The target is a Fido domain-containing protein from Chloroflexota, and the chain shown may be one domain of a longer protein. Fido domains are best known for attaching nucleotide-derived groups, such as AMP, to other proteins.

Target sequence: MSVEAGLSLAAVIVMHEMLLERFGGMPGITEQGFGKLDAALAAPEHSIFGEDLYPDITSKAAILFWGLVRAHALTDGNKRVALVALLHMLERNGLRIAAADDELFDFVMAASDDMPGEAVRAWIAEHLLPEHA

The binder is a minibinder of 89 residues, and this is the starting design.

Starting binder sequence: MSEKEKKNLAFALKIFKQLLEEIVSSEERREKAMEAGRELLEEAISASSDITLDELVHILLQYAKKNFPGELENPEFMKFIEDGEVNPN

Here is the predicted structure of the unmutated complex.
Amino acid sequence: MSVEAGLSLAAVIVMHEMLLERFGGMPGITEQGFGKLDAALAAPEHSIFGEDLYPDITSKAAILFWGLVRAHALTDGNKRVALVALLHMLERNGLRIAAADDELFDFVMAASDDMPGEAVRAWIAEHLLPEHA
Amino acid sequence: MSEKEKKNLAFALKIFKQLLEEIVSSEERREKAMEAGRELLEEAISASSDITLDELVHILLQYAKKNFPGELENPEFMKFIEDGEVNPN
Repeated sequence: MSVEAGLSLAAVIVMHEMLLERFGGMPGITEQGFGKLDAALAAPEHSIFGEDLYPDITSKAAILFWGLVRAHALTDGNKRVALVALLHMLERNGLRIAAADDELFDFVMAASDDMPGEAVRAWIAEHLLPEHA
Repeated sequence: MSEKEKKNLAFALKIFKQLLEEIVSSEERREKAMEAGRELLEEAISASSDITLDELVHILLQYAKKNFPGELENPEFMKFIEDGEVNPN
């Protein structure tokens, strides 16, 4: 299934609003933040000369998550939005993250801090399971 | 209105159209919402020379929350919000 059909800029904006309602935080998307969100959401489907830069679901999920978590597009909730977007994309593709809650938390914190993109992809790959397993 | 205000208006309405296509199945309801949304944004721009794109988008989100309550929640990603969390501070 194509992952680009699963999450739009409008959906991310709604997701931000809902996360603020549940967990609090300062609302807002920065002026440059709208473009950064657009770029992060478009990245999984990038191609060059007709070849997908991110040909498999793991690579697509990784670049989406890494792009969102590091874009700093939102006043608050960048990590939460990135995580929910990741889990949503994986579920639409029949996959889930298999990790303990504290392990997932540590991953998201590290990815937000300075984890390289390839390390993000590798972590996701190591923790993927089919949704129905 | 200024060129920046025109660009912000167009961008906010593009986001709103995308939202309505995802949550409202009736084309007639979407068209009415788009017209109402445009009027709200034009009024807001007329009332404030400093209104930001974020504020315009917020106006449209409030309209959608009032007029399409339940339709805004996406059950697929809401379960991740309710079950999992990251609290960065």

The structures and binding effects described here are plausible, but all of them are computed, not measured.

The starting design lays three of its helices on a largely helical surface of the target. From the binder's helix 1, Phe11 and Ile15 reach target Leu9 and Phe34, while Gln18 hydrogen-bonds to the backbone of target Ala10. From helix 3, binder Leu53, Asp54 and Val57 gather around target Phe34, and binder Lys65 forms salt bridges with target Glu17 and Glu21. From helix 4, binder Phe77 and Phe80 cover target Val84 and His88, and binder Lys79 pairs with target Glu91. The loop after helix 4 adds binder Val86 on target Leu83 and binder Asn87 on target Arg80. The site is thus a mixture: nonpolar patches, a few exposed backbone groups, and charges of both signs around them.

Each round below compares a changed binder with the working design, meaning the best one so far.

### Round 1: Val57

The substitution is p.Val57Lys, in the middle of the binder's helix 3. Val57 packs against target Ile13 and Phe34, both nonpolar.

The lysine version is far inferior by the score, so the starting design remains the working design. The model no longer places residue 57 with confidence, so its new contacts cannot be read. A likely reason is that a charged side chain is poorly suited to a nonpolar patch.

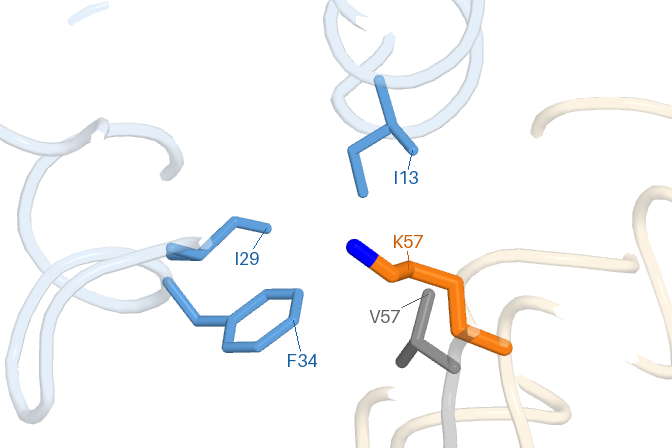
Close-up of p.Val57Lys, with the old side chain in gray, the new one in orange and target residues Ile13, Ile29 and Phe34 in blue. Each close-up shows one of several predicted models, with close polar atoms joined by dashes; only those that persist from model to model count as bonds in the text.

### Round 2: Gln18

Here the substitution is p.Gln18Leu, on the binder's helix 1. The side chain of Gln18 hydrogen-bonds to the backbone of target Ala10.

This change is predicted to be strongly deleterious, and the working design is kept. Leu18 makes only slight contact with target Ala10. Elsewhere, binder Leu19 now meets target Val14, but binder Val57 loses target Ile13, and binder Phe77 trades target Met15 and Val84 for Met18. The probable cause is that leucine's nonpolar side chain cannot replace the lost hydrogen bond.

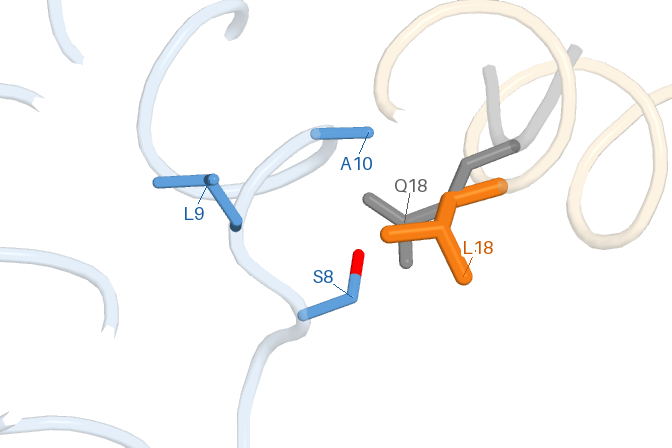
Close-up of p.Gln18Leu with target residues Ser8, Leu9 and Ala10.

### Round 3: Glu85

The substitution is p.Glu85Arg, in the loop that follows the binder's helix 4. Glu85 has no lasting contact with the target.

The modelled interface improves, and the arginine version becomes the working design. Arg85 forms a salt bridge with target Asp101. The simplest inference is that the positive charge finds an acidic partner, which a glutamate could not do.

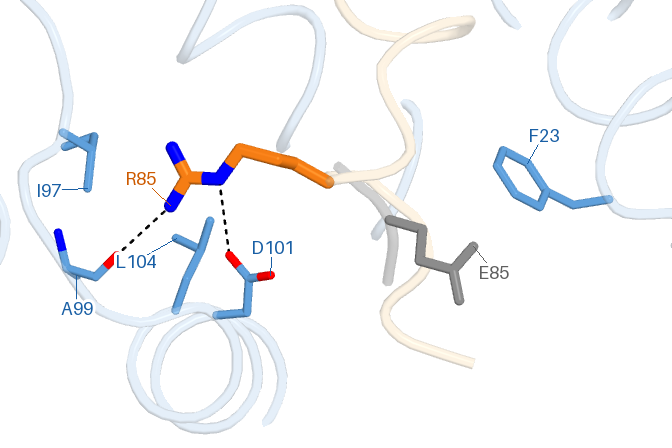
Close-up of p.Glu85Arg with target residues Phe23, Ile97, Ala99, Asp101 and Leu104.

### Round 4: Glu22

The substitution is p.Glu22Leu, toward the end of the binder's helix 1. Glu22 hydrogen-bonds to target Ser8.

The leucine version is expected to be a stronger binder, and it is carried forward. Leu22 gives up the bond to Ser8 and packs against target Ala10 and Ala11. There are costs elsewhere: binder Ile15 loses target Ala10, binder Val57 loses target Ile13, and binder Lys65 keeps its salt bridge with target Glu17 but not the one with Glu21. Nonpolar contact with the two alanines probably outweighs these losses.

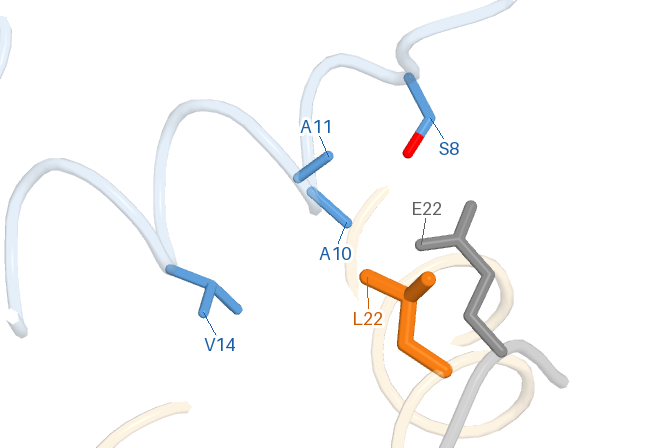
Close-up of p.Glu22Leu with target residues Ser8, Ala10, Ala11 and Val14.

### Round 5: Asp54

The substitution is p.Asp54Phe, near the start of the binder's helix 3. Asp54 packs against target Gly28, Ile29 and Phe34, and its side chain hydrogen-bonds to the backbone of Ile29.

By the score, phenylalanine is inferior here, and the working design does not change. Phe54 still touches the same three target residues, but the hydrogen bond is gone. Farther away, binder Arg85 loses its contacts with target Ile97 and Leu104, although binder Glu82 gains a salt bridge with target Arg22. The missing hydrogen bond is a plausible reason, since the packing partners are unchanged.

### Round 6: Leu53, Asp54, Lys65 and Glu76

This round combines p.Leu53Ile/p.Asp54Thr/p.Lys65Asn/p.Glu76Thr. The first three lie on the binder's helix 3 and the last on helix 4. Leu53 packs against target Phe34, Asp54 holds the Ile29 backbone as before, Lys65 forms a salt bridge with target Glu17, and Glu76 hydrogen-bonds to target His88.

Together they are expected to hurt badly, and the working design stands. Ile53 keeps target Phe34 and adds a hydrogen bond from its own backbone to target Glu31. Thr54 keeps the bond to the Ile29 backbone but loses the packing. Asn65 has no stable partner, and Thr76 hardly reaches target His88. Losing the charge pair at 65 may contribute, but no single substitution can be blamed.

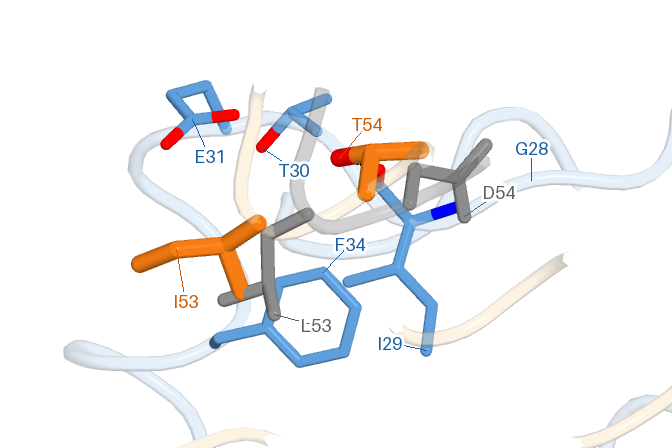
Close-up of p.Leu53Ile/p.Asp54Thr with target residues Gly28, Ile29, Thr30, Glu31 and Phe34.

### Round 7: Phe11, Ser48, Phe80 and Pro88

The combination is p.Phe11Lys/p.Ser48Lys/p.Phe80Trp/p.Pro88Leu. On the binder's helix 1, Phe11 packs against target Leu9 and Phe34. Ser48, in a loop, has no lasting target contact. Phe80, on helix 4, covers target Leu87, His88 and Glu91, and Pro88, in the last loop, rests on target Phe105.

The set is superior by the score and becomes the working design. Lys11 forms a salt bridge with target Asp38, while Lys48 remains without a partner. Trp80 adds target Val84 to its packing and hydrogen-bonds to Glu91. Leu88 spreads over target Lys79, Arg80, Phe105, Val108 and Met109. The added nonpolar contact and the new charge pair could both help, but this round cannot divide the credit.

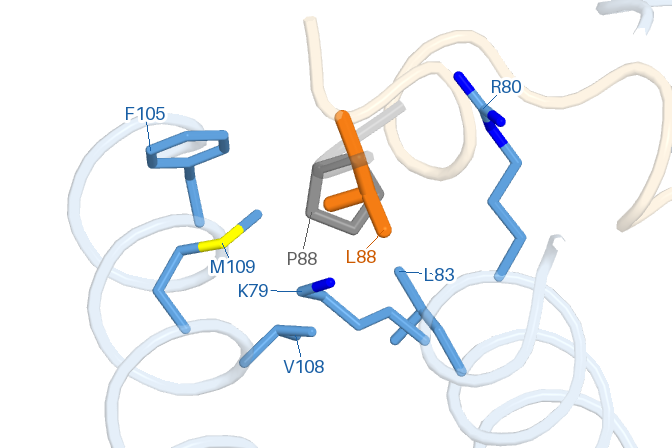
Close-up of p.Pro88Leu with target residues Lys79, Arg80, Leu83, Phe105, Val108 and Met109.

### Round 8: Val86

The substitution is p.Val86Ser, in the binder's last loop. Val86 packs against target Phe23, Leu83 and Val84, and its backbone hydrogen-bonds to target Arg80.

Serine is predicted to be deleterious, so Val86 stays in the working design. Ser86 keeps the backbone hydrogen bond but loses all three packing contacts. Its small, polar side chain probably cannot fill a place suited to a nonpolar one.

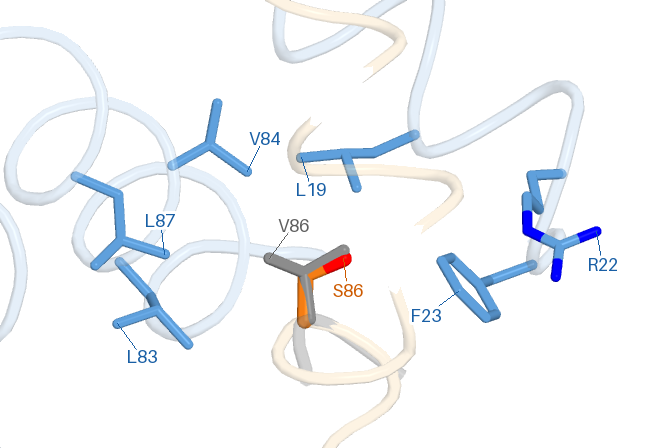
Close-up of p.Val86Ser with target residues Leu19, Arg22, Phe23, Leu83, Val84 and Leu87.

### Round 9: Asp54 again

The substitution is p.Asp54Trp. In the working design, Asp54 still packs against target Gly28, Ile29 and Phe34 and hydrogen-bonds to the Ile29 backbone.

The predicted effect is neutral, and the working design is retained. Trp54 loses the hydrogen bond but keeps all three packing partners and adds target Pro27. The larger aromatic surface may roughly make up for the lost polar contact.

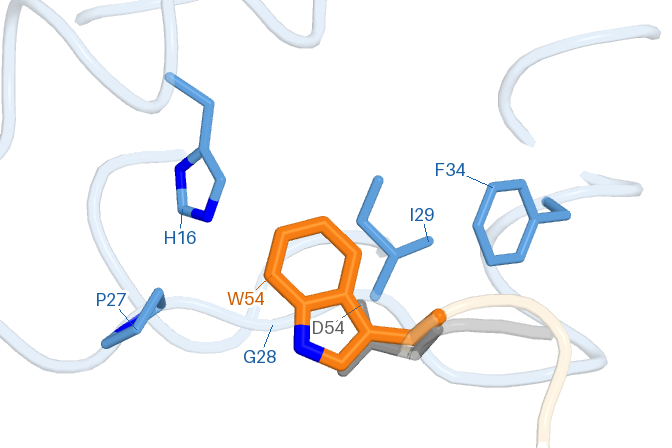
Close-up of p.Asp54Trp with target residues His16, Pro27, Gly28, Ile29 and Phe34.

### Round 10: Ile15, Gln18, Leu22 and Leu61

This round makes p.Ile15Leu/p.Gln18Asn/p.Leu22Phe/p.Leu61Ile. The first three are on the binder's helix 1. Ile15 packs against target Leu9, Ile13 and Phe34; Gln18 touches target Ser8 and bonds to the Ala10 backbone; Leu22 packs against target Ala10 and Ala11. Leu61, on helix 3, packs against target Glu17.

The modelled interface deteriorates sharply, and the working design is unchanged. The whole binder shifts on the target. Leu15 keeps its partners and Ile61 gains target Ile13, but Asn18 barely meets target Ala10 and Phe22 keeps only Ala11. Binder Lys11 also loses its salt bridge with target Asp38. The shorter Asn18 losing its hydrogen bond is one possible reason, though the four changes cannot be separated.

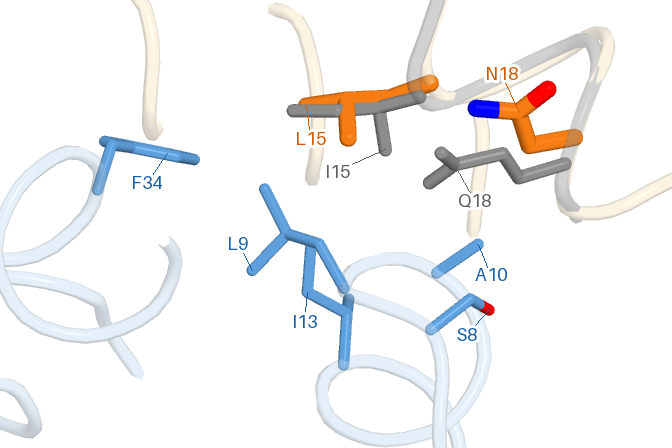
Close-up of p.Ile15Leu/p.Gln18Asn with target residues Ser8, Leu9, Ala10, Ile13 and Phe34.

### Round 11: Asp54 with leucine

The substitution is p.Asp54Leu, at the same helix 3 position, where Asp54 combines packing with its hydrogen bond to the Ile29 backbone.

Leucine is expected to make a weaker binder, and Asp54 is kept. Leu54 touches only target Phe34, losing Gly28, Ile29 and the hydrogen bond. A new salt bridge between binder Glu76 and target Arg92 does not appear to compensate. Leucine seems to offer neither aspartate's polar contact nor tryptophan's broad surface.

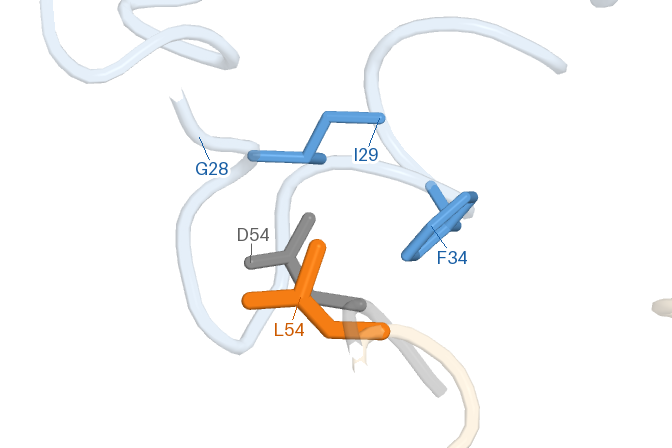
Close-up of p.Asp54Leu with target residues Gly28, Ile29 and Phe34.

### Round 12: Leu72

The substitution is p.Leu72Met, in the loop before the binder's helix 4. Leu72 packs against target Val14 and Met18.

Methionine scores as inferior, and the working design keeps Leu72. Met72 leaves both nonpolar partners and lies against target Glu17 instead. A nonpolar side chain probably gains less beside a charged residue.

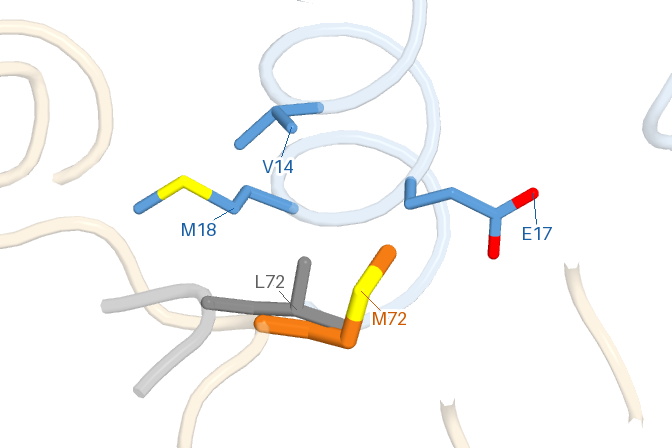
Close-up of p.Leu72Met with target residues Val14, Glu17 and Met18.

### Round 13: Glu73

The substitution is p.Glu73Phe, one residue further along the same loop. Glu73 makes only marginal contact with target Met18.

This is predicted to be deleterious, and the working design remains in place. Phe73 packs against target Met18 and Glu21, so the site itself gains contact. Binder Lys79, however, no longer packs against target Glu91. The contacts do not clearly explain the result.

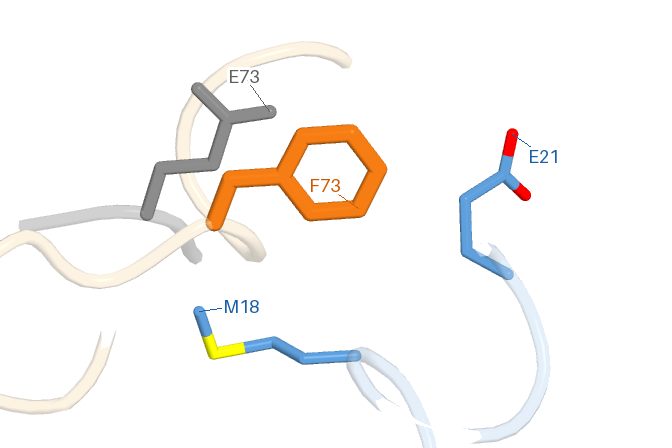
Close-up of p.Glu73Phe with target residues Met18 and Glu21.

### Round 14: Glu76, Trp80, Asp83 and Leu88

The set is p.Glu76Pro/p.Trp80Phe/p.Asp83Asn/p.Leu88Pro. On the binder's helix 4, Glu76 grazes target His88, and Trp80 packs against target Val84, Leu87, His88 and Glu91 with a hydrogen bond to Glu91. In the loop beyond, Asp83 grazes target Arg22, and Leu88 covers target Lys79, Arg80, Phe105, Val108 and Met109.

The score barely separates the two designs, and the working design is kept. Pro76 packs against target His88. Phe80 keeps all of tryptophan's packing but not its hydrogen bond, Asn83 has no stable contact, and Pro88 keeps only target Arg80. Meanwhile binder Arg85 forms a salt bridge with target Asp101 and hydrogen-bonds to the backbone of Ala99. These polar gains may offset the lost packing.

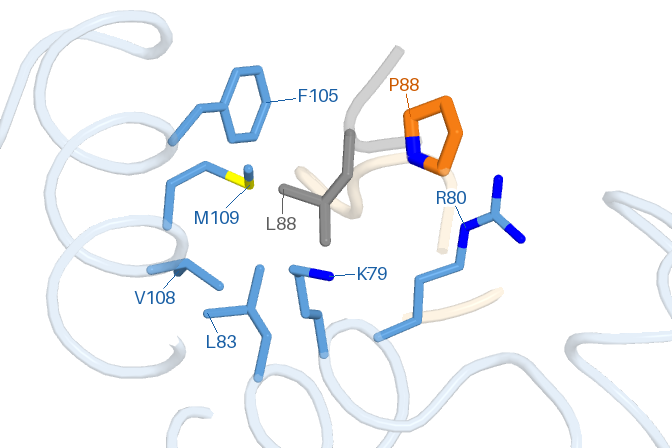
Close-up of p.Leu88Pro with target residues Lys79, Arg80, Leu83, Phe105, Val108 and Met109.

### Round 15: Leu22, Trp80, Glu82 and Leu88

This combination is p.Leu22Glu/p.Trp80Phe/p.Glu82Leu/p.Leu88Gln. Leu22 packs against target Ala10 and Ala11, while Trp80 and Leu88 have the broad contacts just described. Glu82, at the end of the binder's helix 4, uses its backbone to hydrogen-bond to target Arg22.

The combination is expected to hurt, and it is not carried forward. Glu22 returns to target Ser8, and Phe80 keeps its packing without the hydrogen bond. Leu82 packs against target Arg22 but loses the backbone bond, and Gln88 keeps only target Phe105. Reduced nonpolar contact at 22 and 88 is a reasonable suspect, but the shares are unknown.

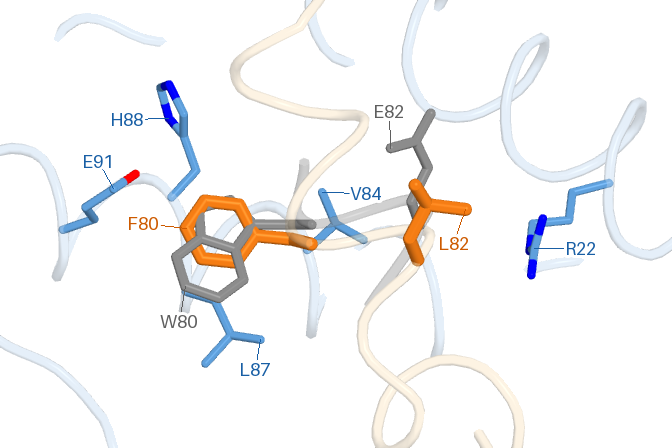
Close-up of p.Trp80Phe/p.Glu82Leu with target residues Arg22, Val84, Leu87, His88 and Glu91.

### Round 16: Gln18, Leu53, Glu76 and Lys79

The four substitutions are p.Gln18Met/p.Leu53Val/p.Glu76Lys/p.Lys79Ile. Gln18 touches target Ser8 and bonds to the Ala10 backbone, Leu53 packs against target Phe34, Glu76 grazes target His88, and Lys79 packs against and forms a salt bridge with target Glu91.

The result is far inferior by the score, and the working design holds. None of the four new side chains is placed with confidence, so there are no contacts to interpret. Isoleucine at 79 cannot form the salt bridge with target Glu91, which may be part of the loss.

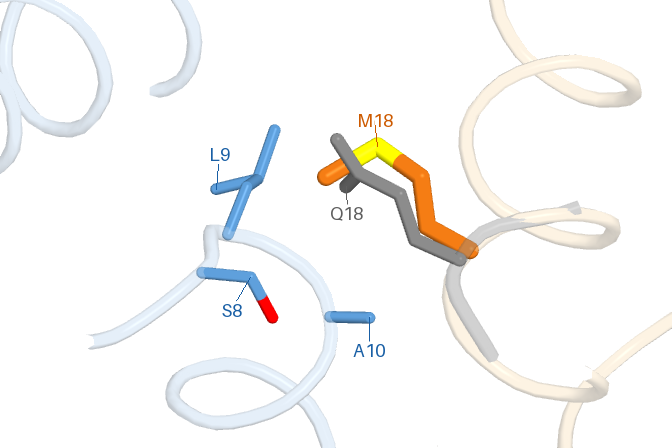
Close-up of p.Gln18Met with target residues Ser8, Leu9 and Ala10.

### Round 17: Leu53, Asp54, Leu72 and Phe77

This round joins p.Leu53Asp/p.Asp54Gln/p.Leu72Trp/p.Phe77Trp. Leu53 and Asp54 meet target Phe34 and the Ile29 region, and Leu72 packs against target Val14 and Met18. Phe77, on the binder's helix 4, packs against target Ala11, Val14, Met15 and His88.

A much weaker binder is expected, and the working design is unchanged. Asp53 still lies against target Phe34. Gln54 packs on target Ile29 and moves its hydrogen bond to the Thr30 backbone. Trp72 exchanges target Met18 for Glu17, while Trp77 keeps its partners and adds Met18. A charged Asp53 against aromatic Phe34 may be unfavorable, but the combination hides each part's effect.

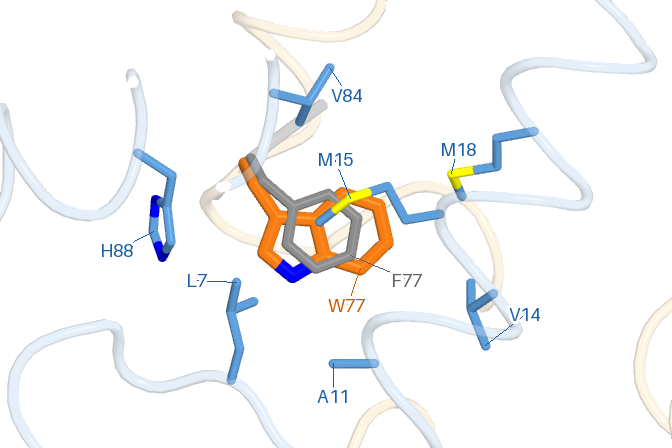
Close-up of p.Phe77Trp with target residues Leu7, Ala11, Val14, Met15, Met18, Val84 and His88.

### Round 18: Lys11, Ala47, Pro75 and Trp80

The set is p.Lys11Phe/p.Ala47Ser/p.Pro75Leu/p.Trp80Phe. Lys11 forms a salt bridge with target Asp38. Ala47, on the binder's helix 2, has no stable target contact, and Pro75, in a loop, only grazes target Val14. Trp80 has its broad packing and its bond to target Glu91.

The change is predicted to be neutral, and the working design is kept. Phe11 swaps the salt bridge for packing on target Leu9 and Phe34. Ser47 and Leu75 add nothing notable, and Phe80 keeps target Leu87, His88 and Glu91. At position 11, nonpolar packing may roughly replace the charge pair, though other contacts also move.

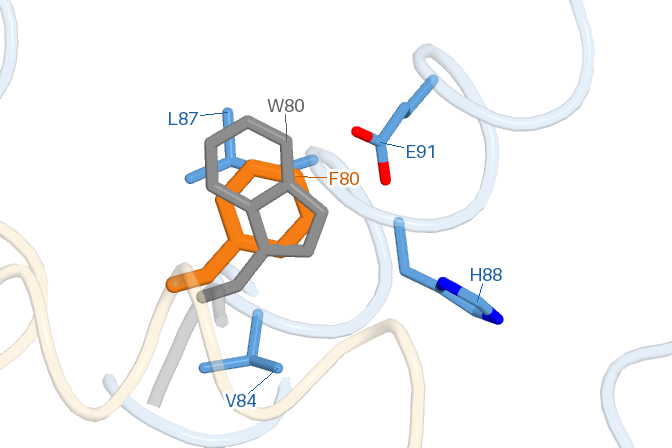
Close-up of p.Trp80Phe with target residues Val84, Leu87, His88 and Glu91.

### Round 19: Leu22, Glu76, Glu82 and Asp83

The combination is p.Leu22Tyr/p.Glu76Tyr/p.Glu82Gln/p.Asp83Arg. Leu22 packs against target Ala10 and Ala11, Glu76 grazes target His88, Glu82 bonds through its backbone to target Arg22, and Asp83 grazes that same arginine.

The set is predicted to be strongly deleterious, leaving the working design in place. Tyr22 hydrogen-bonds to target Ser8 but packs only on Ala11, and Tyr76 both packs against and hydrogen-bonds to target His88. Gln82 and Arg83 have no stable contacts. The backbones of binder Ile81 and Asn87 also lose their hydrogen bonds to target Arg22 and Arg80. These lost polar contacts may outweigh the gains.

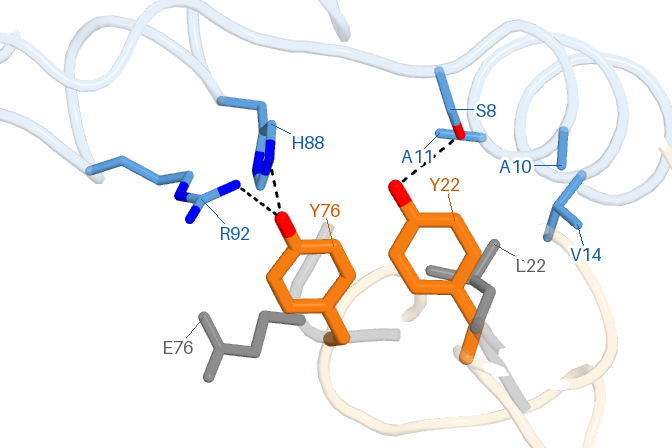
Close-up of p.Leu22Tyr/p.Glu76Tyr with target residues Ser8, Ala10, Ala11, Val14, His88 and Arg92.

### The overall best

The best design is the one reached in round 7. It differs from the start by p.Phe11Lys/p.Glu22Leu/p.Ser48Lys/p.Phe80Trp/p.Glu85Arg/p.Pro88Leu, and it is predicted to be a far stronger binder than the starting design.

Final binder sequence: MSEKEKKNLAKALKIFKQLLELIVSSEERREKAMEAGRELLEEAISAKSDITLDELVHILLQYAKKNFPGELENPEFMKWIEDGRVNLN

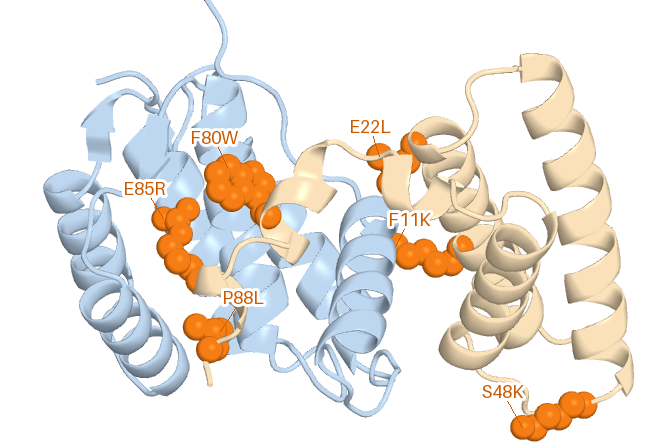
The whole final complex, with the target in pale blue, the binder in pale orange and the side chains that differ from the start as orange spheres.

### What this target wants from a binder

The predictions favor a nonpolar core with well-placed polar contacts around it. The clearest lessons come from single substitutions. Position 57 should be nonpolar against target Ile13 and Phe34; lysine is strongly disfavored. Position 18 favors glutamine, which reaches the Ala10 backbone, and leucine there is costly. Leucine beats glutamate at 22, beside target Ala10 and Ala11. Valine beats serine at 86, and leucine beats methionine at 72. Arginine beats glutamate at 85, near target Asp101. Phenylalanine at 73 is best avoided, even though it adds contact.

Position 54 favors aspartate, which combines packing with a hydrogen bond to the Ile29 backbone. Tryptophan is about as good, but phenylalanine and leucine are worse.

Other lessons are less certain because the edits came together. Leucine at 53 is the safe choice, since each replacement belongs to a strongly disfavored set. Lysines at 65 and 79 suit target Glu17 and Glu91, and replacing either also coincides with a large predicted loss. Position 80 suits an aromatic residue, with no clear preference for tryptophan over phenylalanine. Position 11 appears to accept lysine facing Asp38 or phenylalanine on Leu9 and Phe34. At 88, leucine makes the widest contact, yet proline occurs in a set that scores about the same.

Finally, the backbones near the end of helix 4 and in the loop after it hydrogen-bond to target Arg22 and Arg80. The predictions favor keeping that stretch in place and avoiding several simultaneous changes around it.